Changes at the interface between a nanobody and the PQQ synthesis protein PqqD

The target is coenzyme PQQ synthesis protein D (PqqD) from Clostridia, a small protein that takes part in making the redox cofactor PQQ. The chain used here, which may be one domain of the protein, is 86 residues long.

Target sequence: MKLKKEFLCHTTDQEAMLVPTGRAGFAGLVRGNKTLGIILNLLEKETTEAEIIAAMKARFDAPEEVLARDVRTALQNLRDVGALAE

The binder is a nanobody, a single antibody domain of 126 residues that reaches its target mainly through three loops, CDR1, CDR2 and CDR3. Both chains are numbered sequentially from their first residue, not by an antibody scheme.

Starting nanobody: QVQLVESGGGLVQAGGSLRLSCAVSGRISSDSPLGWFRQAPGKEREFVATIIWGFDFELYADSVKGRFTISRDTAKNMVFLQMNSLKIEDTALYYCAVSSGLKGVPLNTEEAYGYWGQGTQVTVSS

Here is the predicted structure of the unmutated complex.
């Protein structure tokens, strides 16, 4: 899975933005925190949910169950705005 | 069941600001979308913004991006809509909505939401 090319990602140390282009079929703006930003950056190349969870474990001192739930929630919300190519 | 009560609507001049509040009664799952919709007279209800209750994921309609901010307070079981740089076109009845638990439905559609408040009126004058 990866981000569709029609979505532009902008991230900082504090926040993330995902902006659809006119070809994306969605008119709106996605915003989130640093956690979403890391997930979006990992989705710039082909990856898997398991690889994303492993990368989050390397960056955050939190229980794996919490990180896995957050990753699954983010991925589902990205699917629900049409931003994922799978 | 979930009940929703909106407040904070009123009359405001163009360029002004308002903050809407939505008090939610009942338990909200951490993965639940909570959103704001609005309906102007003679128009269909349209999506404004949504937030995920337990994860910082915010979605905004094009018409309000950069001007409106959705937020929530999980301790108080509340959702907020900060509306800045208000325009006459923002005049509408604003509804708070909570997901019924359906997955795979676009978050910017009414079908994603199963519980609705009665609305609060926002009127923007020139």
């Amino acid at each position: 899975m990866k981000l569709k090319k029609e979505f532009l990602c902008h991230t900082t140390d504090q926040e993330a933005m995902l902006v659809p282009t006119g070809r994306a079929g969605f008119a709106g703006l996605v915003r989130g925190n640093k956690t979403l930003g890391i997930i979006l950056n990992l989705l710039e190349k082909e990856t898997t949910e398991a690889e994303i969870i492993a990368a989050m474990k390397a960056r955050f001192d939190a229980p794996e169950e919490v990180l896995a739930r957050d990753v699954r929630t983010a991925l589902q919300n990205l699917r629900d705005v049409g931003a994922l190519a799978e | 069941q979930v009940q929703l009560v909106e407040s904070g609507g009123g009359l405001v001049q163009a360029g002004g600001s308002l903050r809407l509040s939505c008090a939610v009664s009942g338990r909200i799952s951490s993965d639940s979308p909570l959103g704001w919709f609005r309906q102007a007279p003679g128009k269909e209800r349209e999506f404004v913004a949504t937030i995920i209750w337990g994860f910082d994921f915010e979605l905004y309609a094009d018409s309000v991006k950069g001007r409106f901010t959705i937020s929530r307070d999980t301790a108080k079981n509340m959702v907020f809509l900060q509306m800045n740089s208000l325009k006459i076109e923002d005049t509408a009845l604003y509804y708070c909505a909570v997901s019924s638990g359906l997955k795979g439905v676009p978050l910017n559609t009414e079908e994603a939401y199963g519980y609705w408040g009665q609305g609060t009126q926002v009127t923007v004058s020139s």

The site on PqqD combines a strand, Gly28 to Asn33, with the loop before it (Gly25 to Ala27) and faces of two helices. One helix contributes Thr35, Leu36 and Ile39; the other runs through Arg69, Asp70, Thr73, Asn77, Leu78, Asp80 and Val81. It is a mixed surface, with greasy patches around Val30, Leu36, Leu78 and Val81 and charge at Arg31, Asp70 and Asp80.

In the starting model, CDR2 did most of the work. Binder Phe55 and Phe57 sat against the helices, and binder Glu58 formed a salt bridge with target Arg31. Backbone hydrogen bonds from binder Glu58 and Tyr60 ran along the target strand, and CDR3 touched Asp80 and Phe26. All the structures and binding effects described here are computed estimates, and only experiments could confirm them.

The first mutant carried F57Y, in CDR2. The change was predicted to be very harmful. Phe57 had packed against target Val30, Leu36, Asn77 and Leu78, whereas the Tyr57 mutant gave no binding arrangement that the model could trust, so its contacts can't be read. Tyrosine is phenylalanine plus a hydroxyl, and a likely reason is that this mostly greasy pocket had no good place for the added polar group. The starting design remained the baseline.

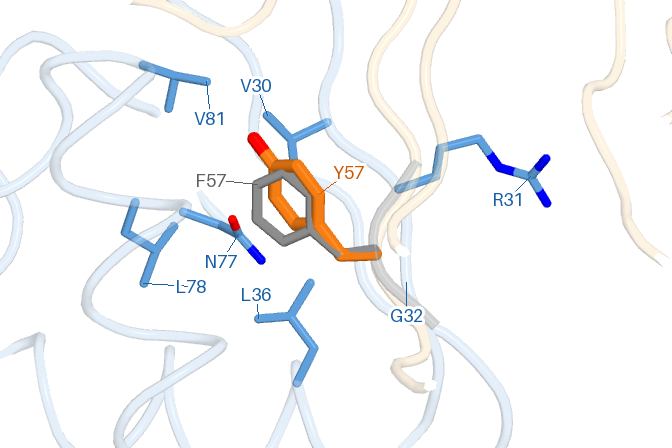
Close-up of F57Y laid onto the earlier design's pose, with the old side chain in gray, the new one in orange and target residues, including Val30, Leu36, Asn77 and Leu78, in blue. The close-ups each come from a single predicted structure, whose polar contacts are dashed; the discussion ignores those that don't recur across predictions.

Next came D31E, in CDR1, which was predicted to be harmless, with no real gain or loss. Asp31 had only grazed target Thr73, and Glu31 made similarly light contact with Thr73 and Arg69. The charge was kept and the side chain grew by one carbon, which probably matters little at the edge of an interface. The baseline did not change.

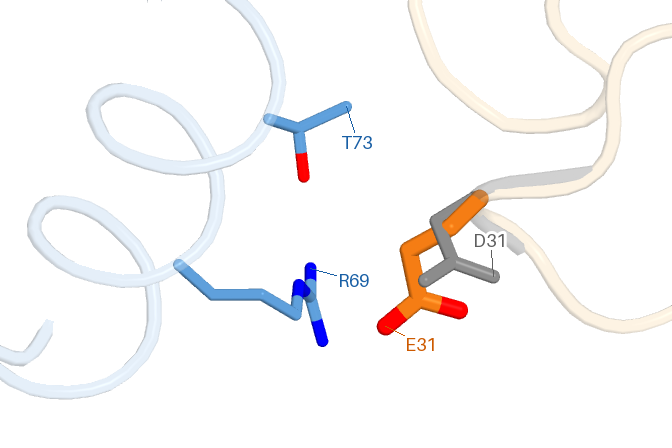
Close-up of D31E with target residues Arg69 and Thr73.

F55Y, in CDR2, was predicted to weaken binding severely. In the baseline, Phe55 lay against target Thr35, Leu36, Asp70, Thr73 and Ala74, bridging the two helices. With Tyr55 the model again reached no dependable placement of the nanobody. The extra hydroxyl may have been poorly accommodated where the plain ring had fitted, though without a reliable pose that remains a guess. The starting design was kept.

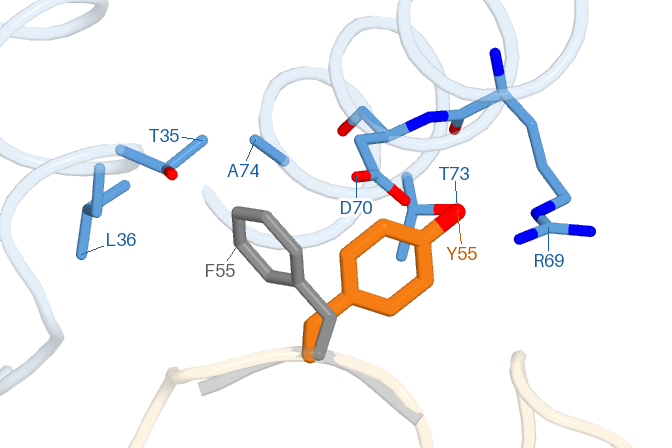
Close-up of F55Y laid onto the earlier design's pose, with target residues including Thr35, Leu36, Asp70, Thr73 and Ala74.

The following mutant had L59V, at the end of CDR2. It was predicted to strengthen binding, by a clear but not large margin, and became the new baseline. Leu59 had touched target Phe26 and Val81; Val59 kept Phe26 but lost Val81. The contacts therefore don't explain the gain. The smaller side chain may simply have fitted this greasy spot better.

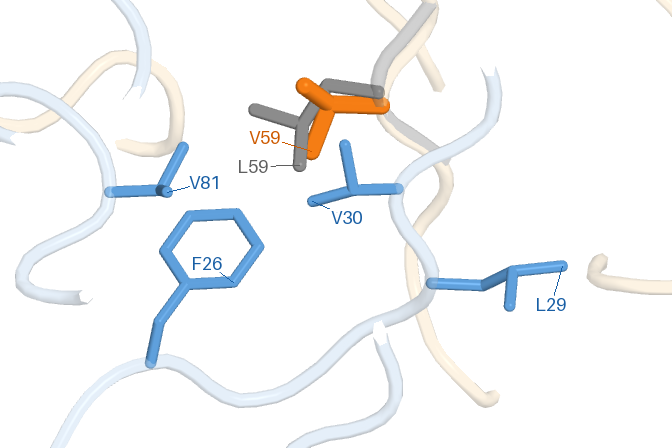
Close-up of L59V with target residues Phe26, Leu29, Val30 and Val81.

On that background, K103L in CDR3 was predicted to be very harmful. Lys103 had made only slight contact with target Gln76, and Leu103 made no lasting contact with the target at all. Nearby, binder Leu107 lost its backbone-to-backbone hydrogen bond with target Asp80. Swapping a charged side chain for a greasy one beside polar residues probably suited the loop badly, but so large a drop is more than these small contact losses readily explain. The Val59 design stayed as the baseline.

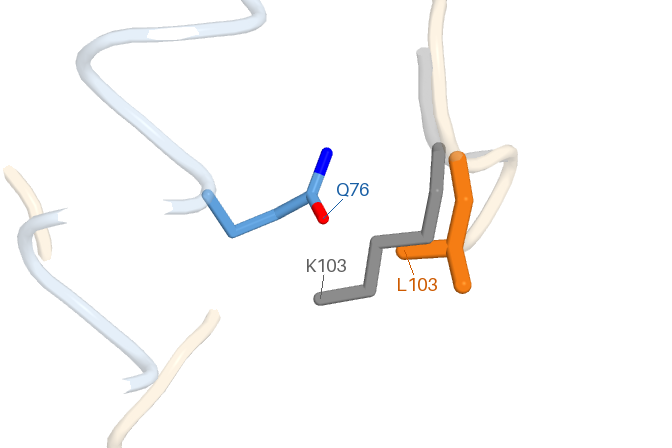
Close-up of K103L with target residue Gln76.

A second change at position 31, D31T, was predicted to make no appreciable difference. Thr31 brushed target Thr73 much as Asp31 had. Here the negative charge was removed altogether, so the charge appears to have contributed little at this position. The baseline carried on unaltered.

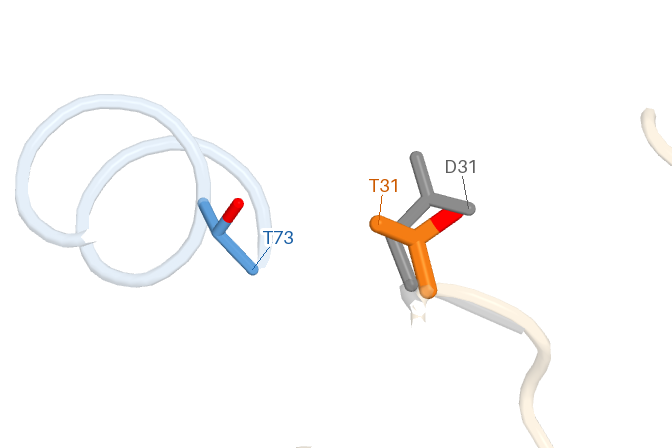
Close-up of D31T with target residue Thr73.

I52V, in CDR2, was likewise predicted to be harmless. Ile52 had packed against target Asn77, and the slightly shorter Val52 touched it only lightly. Losing part of one contact with a polar residue seems to have cost almost nothing. Ile52 was retained.

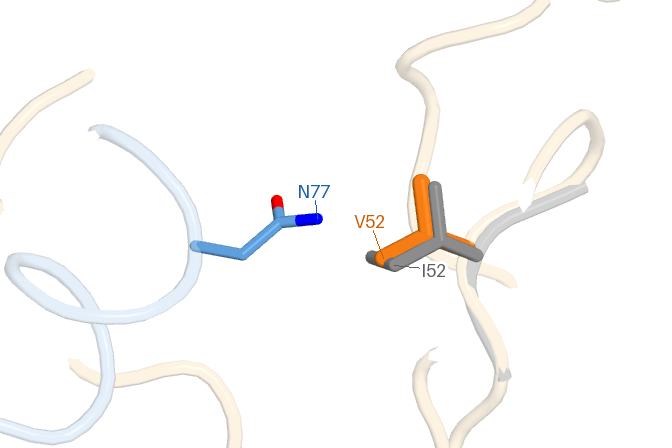
Close-up of I52V with target residue Asn77.

With F55G, binding was predicted to be weakened greatly. In this baseline Phe55 packed on target Asp70 and Thr73; Gly55, which has no side chain, held no steady contact, and the whole nanobody shifted on the target. The likeliest reading is that the aromatic ring helped to anchor the pose. The baseline was unchanged.

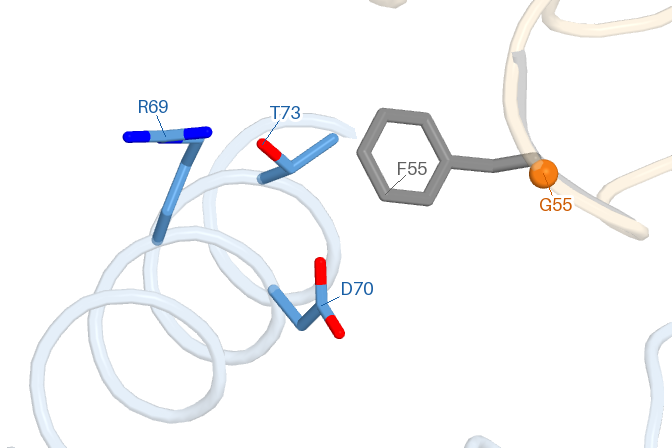
Close-up of F55G with target residues Arg69, Asp70 and Thr73.

G104Q, in CDR3, was predicted to be harmful, though less drastically so. Gly104 had used its backbone to hydrogen-bond with target Asp80. Gln104 lost that bond and only skimmed Gln76 and Asp80. A side chain added where there had been none probably disturbed the close approach of the loop. Gly104 was kept.

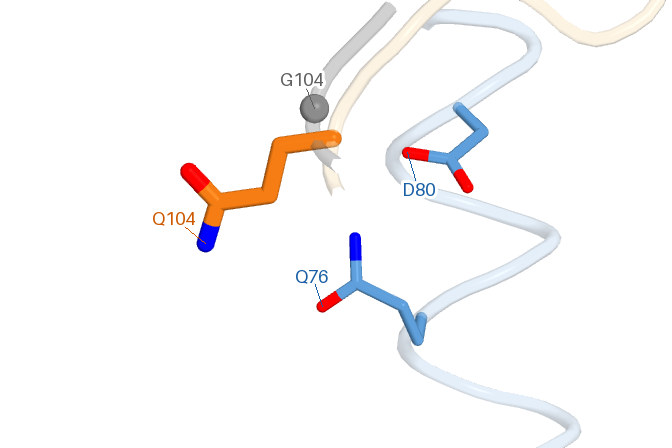
Close-up of G104Q with target residues Gln76 and Asp80.

The next mutant, F57R, was predicted to be severely harmful. Phe57 still packed on target Val30, Leu36, Asn77 and Leu78 in the baseline, and Arg57 left the model without a trustworthy pose. A positive charge is costly to bury among greasy side chains, which would fit the result. The baseline stood.

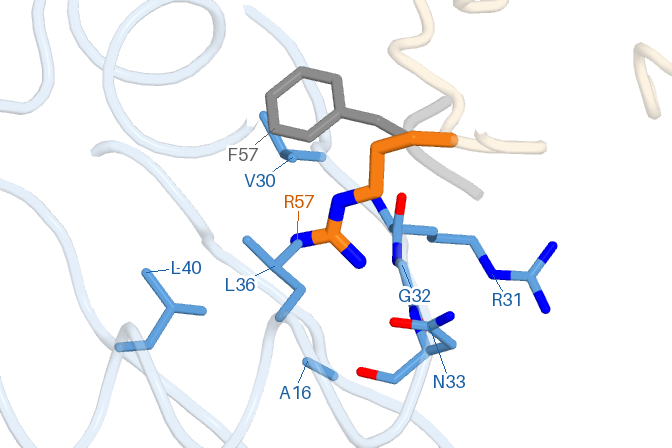
Close-up of F57R laid onto the earlier design's pose, with target residues including Val30, Arg31, Asn33 and Leu36.

I52S was predicted to be neutral. Ser52 replaced the packing of Ile52 on target Asn77 with a hydrogen bond to the same residue. Around it, contacts were traded: binder Trp53 and Phe55 gained backbone hydrogen bonds, to Asn77 and Asn33 respectively, while Leu107 lost its backbone bond with Asp80. A small polar side chain can satisfy a polar neighbor, and the gains and losses seem roughly to have cancelled. The baseline remained in place.

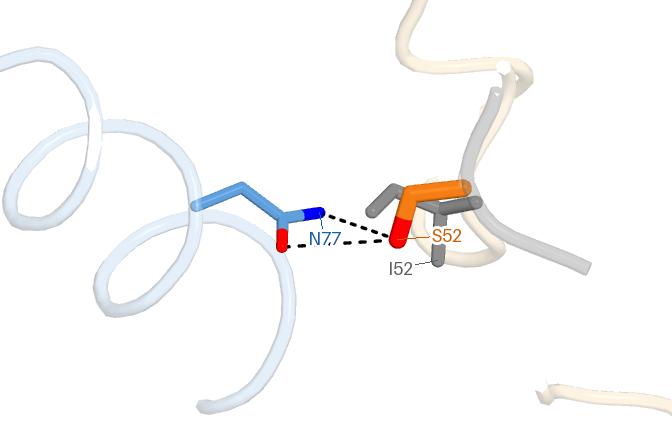
Close-up of I52S with target residue Asn77.

F55L was predicted to weaken binding, plainly but not drastically. Leu55 gave up the contacts of Phe55 with target Asp70 and Thr73, reached Thr35, Leu36 and Ala74 instead, and gained a backbone hydrogen bond with Asn33. By count that looks like a fair exchange, so the contacts alone don't account for the loss. Leucine is greasy but lacks the broad, flat ring, which may be what was missed. Phe55 stayed.

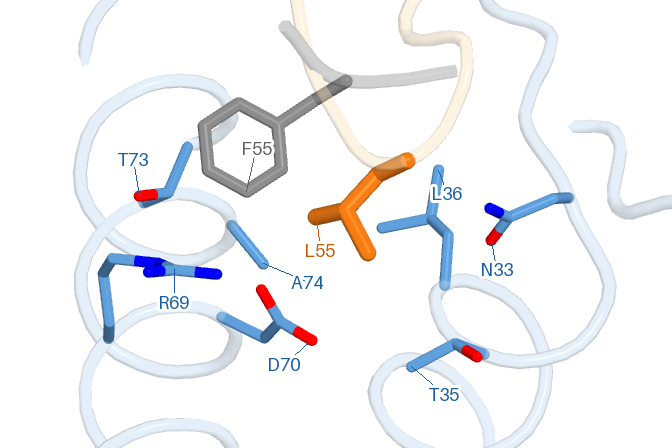
Close-up of F55L with target residues including Asn33, Leu36, Asp70, Thr73 and Ala74.

G104V was predicted to be very harmful. Gly104 had held target Asp80 through its backbone, and Val104 left no pose that could be relied on. Valine is bulky close to the backbone, so crowding is a reasonable suspicion. The baseline was again unchanged.

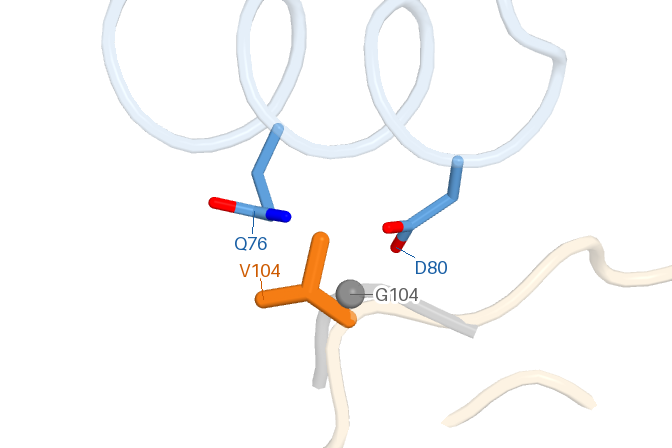
Close-up of G104V laid onto the earlier design's pose, with target residues Gln76 and Asp80.

N108Y, in CDR3, was predicted to strengthen binding by a large margin, and the mutant became the new baseline. Asn108 had packed on target Phe26 alone; Tyr108 covered both Phe26 and Val81. Binder Asp62 also gained a backbone hydrogen bond with Ala27. A large aromatic side chain suits a greasy patch better than a small polar one, which probably explains much of the gain.

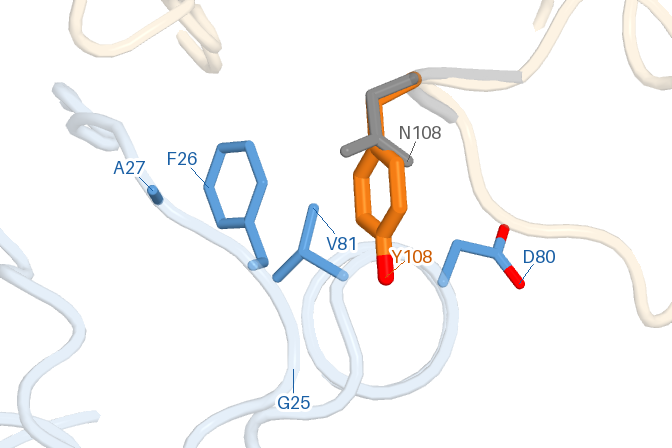
Close-up of N108Y with target residues Gly25, Phe26, Ala27, Asp80 and Val81.

P33R, in CDR1, was predicted to be helpful, and it too was carried forward. Pro33 had made no steady contact with the target. Arg33 formed a salt bridge with target Asp80 and a hydrogen bond to Asn77. Some packing elsewhere was rearranged, including the loss of Tyr108's contact with Val81. Opposite charges meeting at Asp80 offer the simplest explanation.

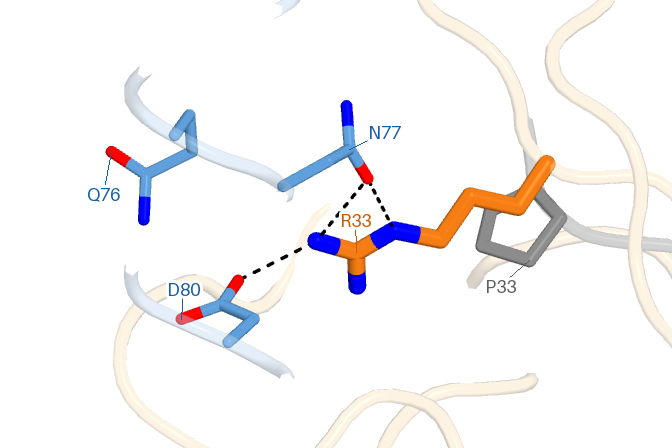
Close-up of P33R with target residues Gln76, Asn77 and Asp80.

K103H, tried on this new baseline, was predicted to be harmless, with no advantage either. Lys103 had packed on target Gln76; His103 did the same and added a hydrogen bond to Asp80. Since Arg33 already engaged Asp80, a further bond there may have had little to add. Lys103 was retained.

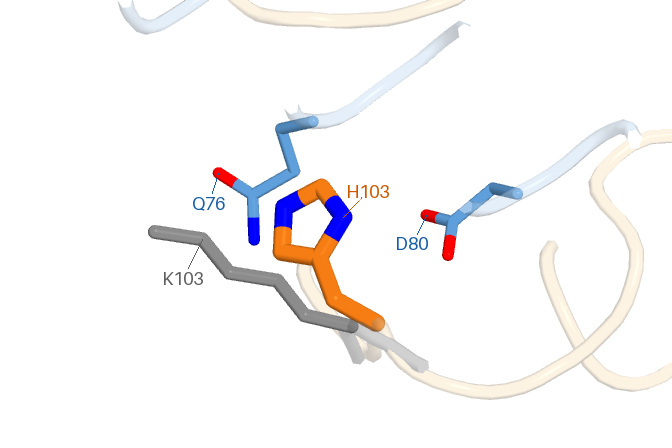
Close-up of K103H with target residues Gln76 and Asp80.

The best design overall was therefore the P33R mutant, which carries P33R + L59V + N108Y relative to the start. It was predicted to bind far more strongly than the starting nanobody, and the model was confident of its interface.

Final nanobody: QVQLVESGGGLVQAGGSLRLSCAVSGRISSDSRLGWFRQAPGKEREFVATIIWGFDFEVYADSVKGRFTISRDTAKNMVFLQMNSLKIEDTALYYCAVSSGLKGVPLYTEEAYGYWGQGTQVTVSS

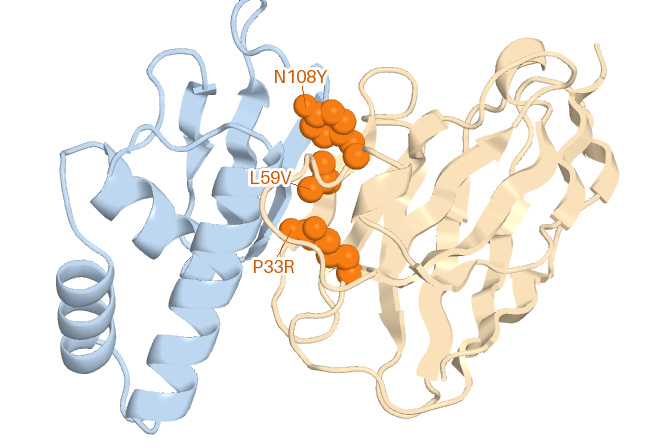
The whole final complex, with the target in pale blue, the binder in pale orange and the side chains that differ from the start as orange spheres.

What the predictions favor on this target is an aromatic, greasy CDR2 set against the two helices. Position 57 should stay phenylalanine, since neither a hydroxyl nor a positive charge was tolerated near Val30, Leu36 and Leu78. Position 55 also favors phenylalanine: leucine was the least damaging substitute, while glycine and tyrosine were much worse. At position 59 a compact valine was preferred to leucine, for reasons the contacts leave open.

Around Phe26, a large aromatic residue at position 108 was favored over asparagine. At Asp80, the predictions favor a positive charge from position 33 and a bare glycine at 104, where both side chains tried were harmful. Position 103 accepted lysine or histidine but not leucine, so a greasy residue is best avoided there. Positions 31 and 52 were forgiving and offer room for changes made for other reasons. The backbone bonds along the target strand and the salt bridge between binder Glu58 and target Arg31 were never tested directly, but they persisted in the final model and seem sensible to preserve.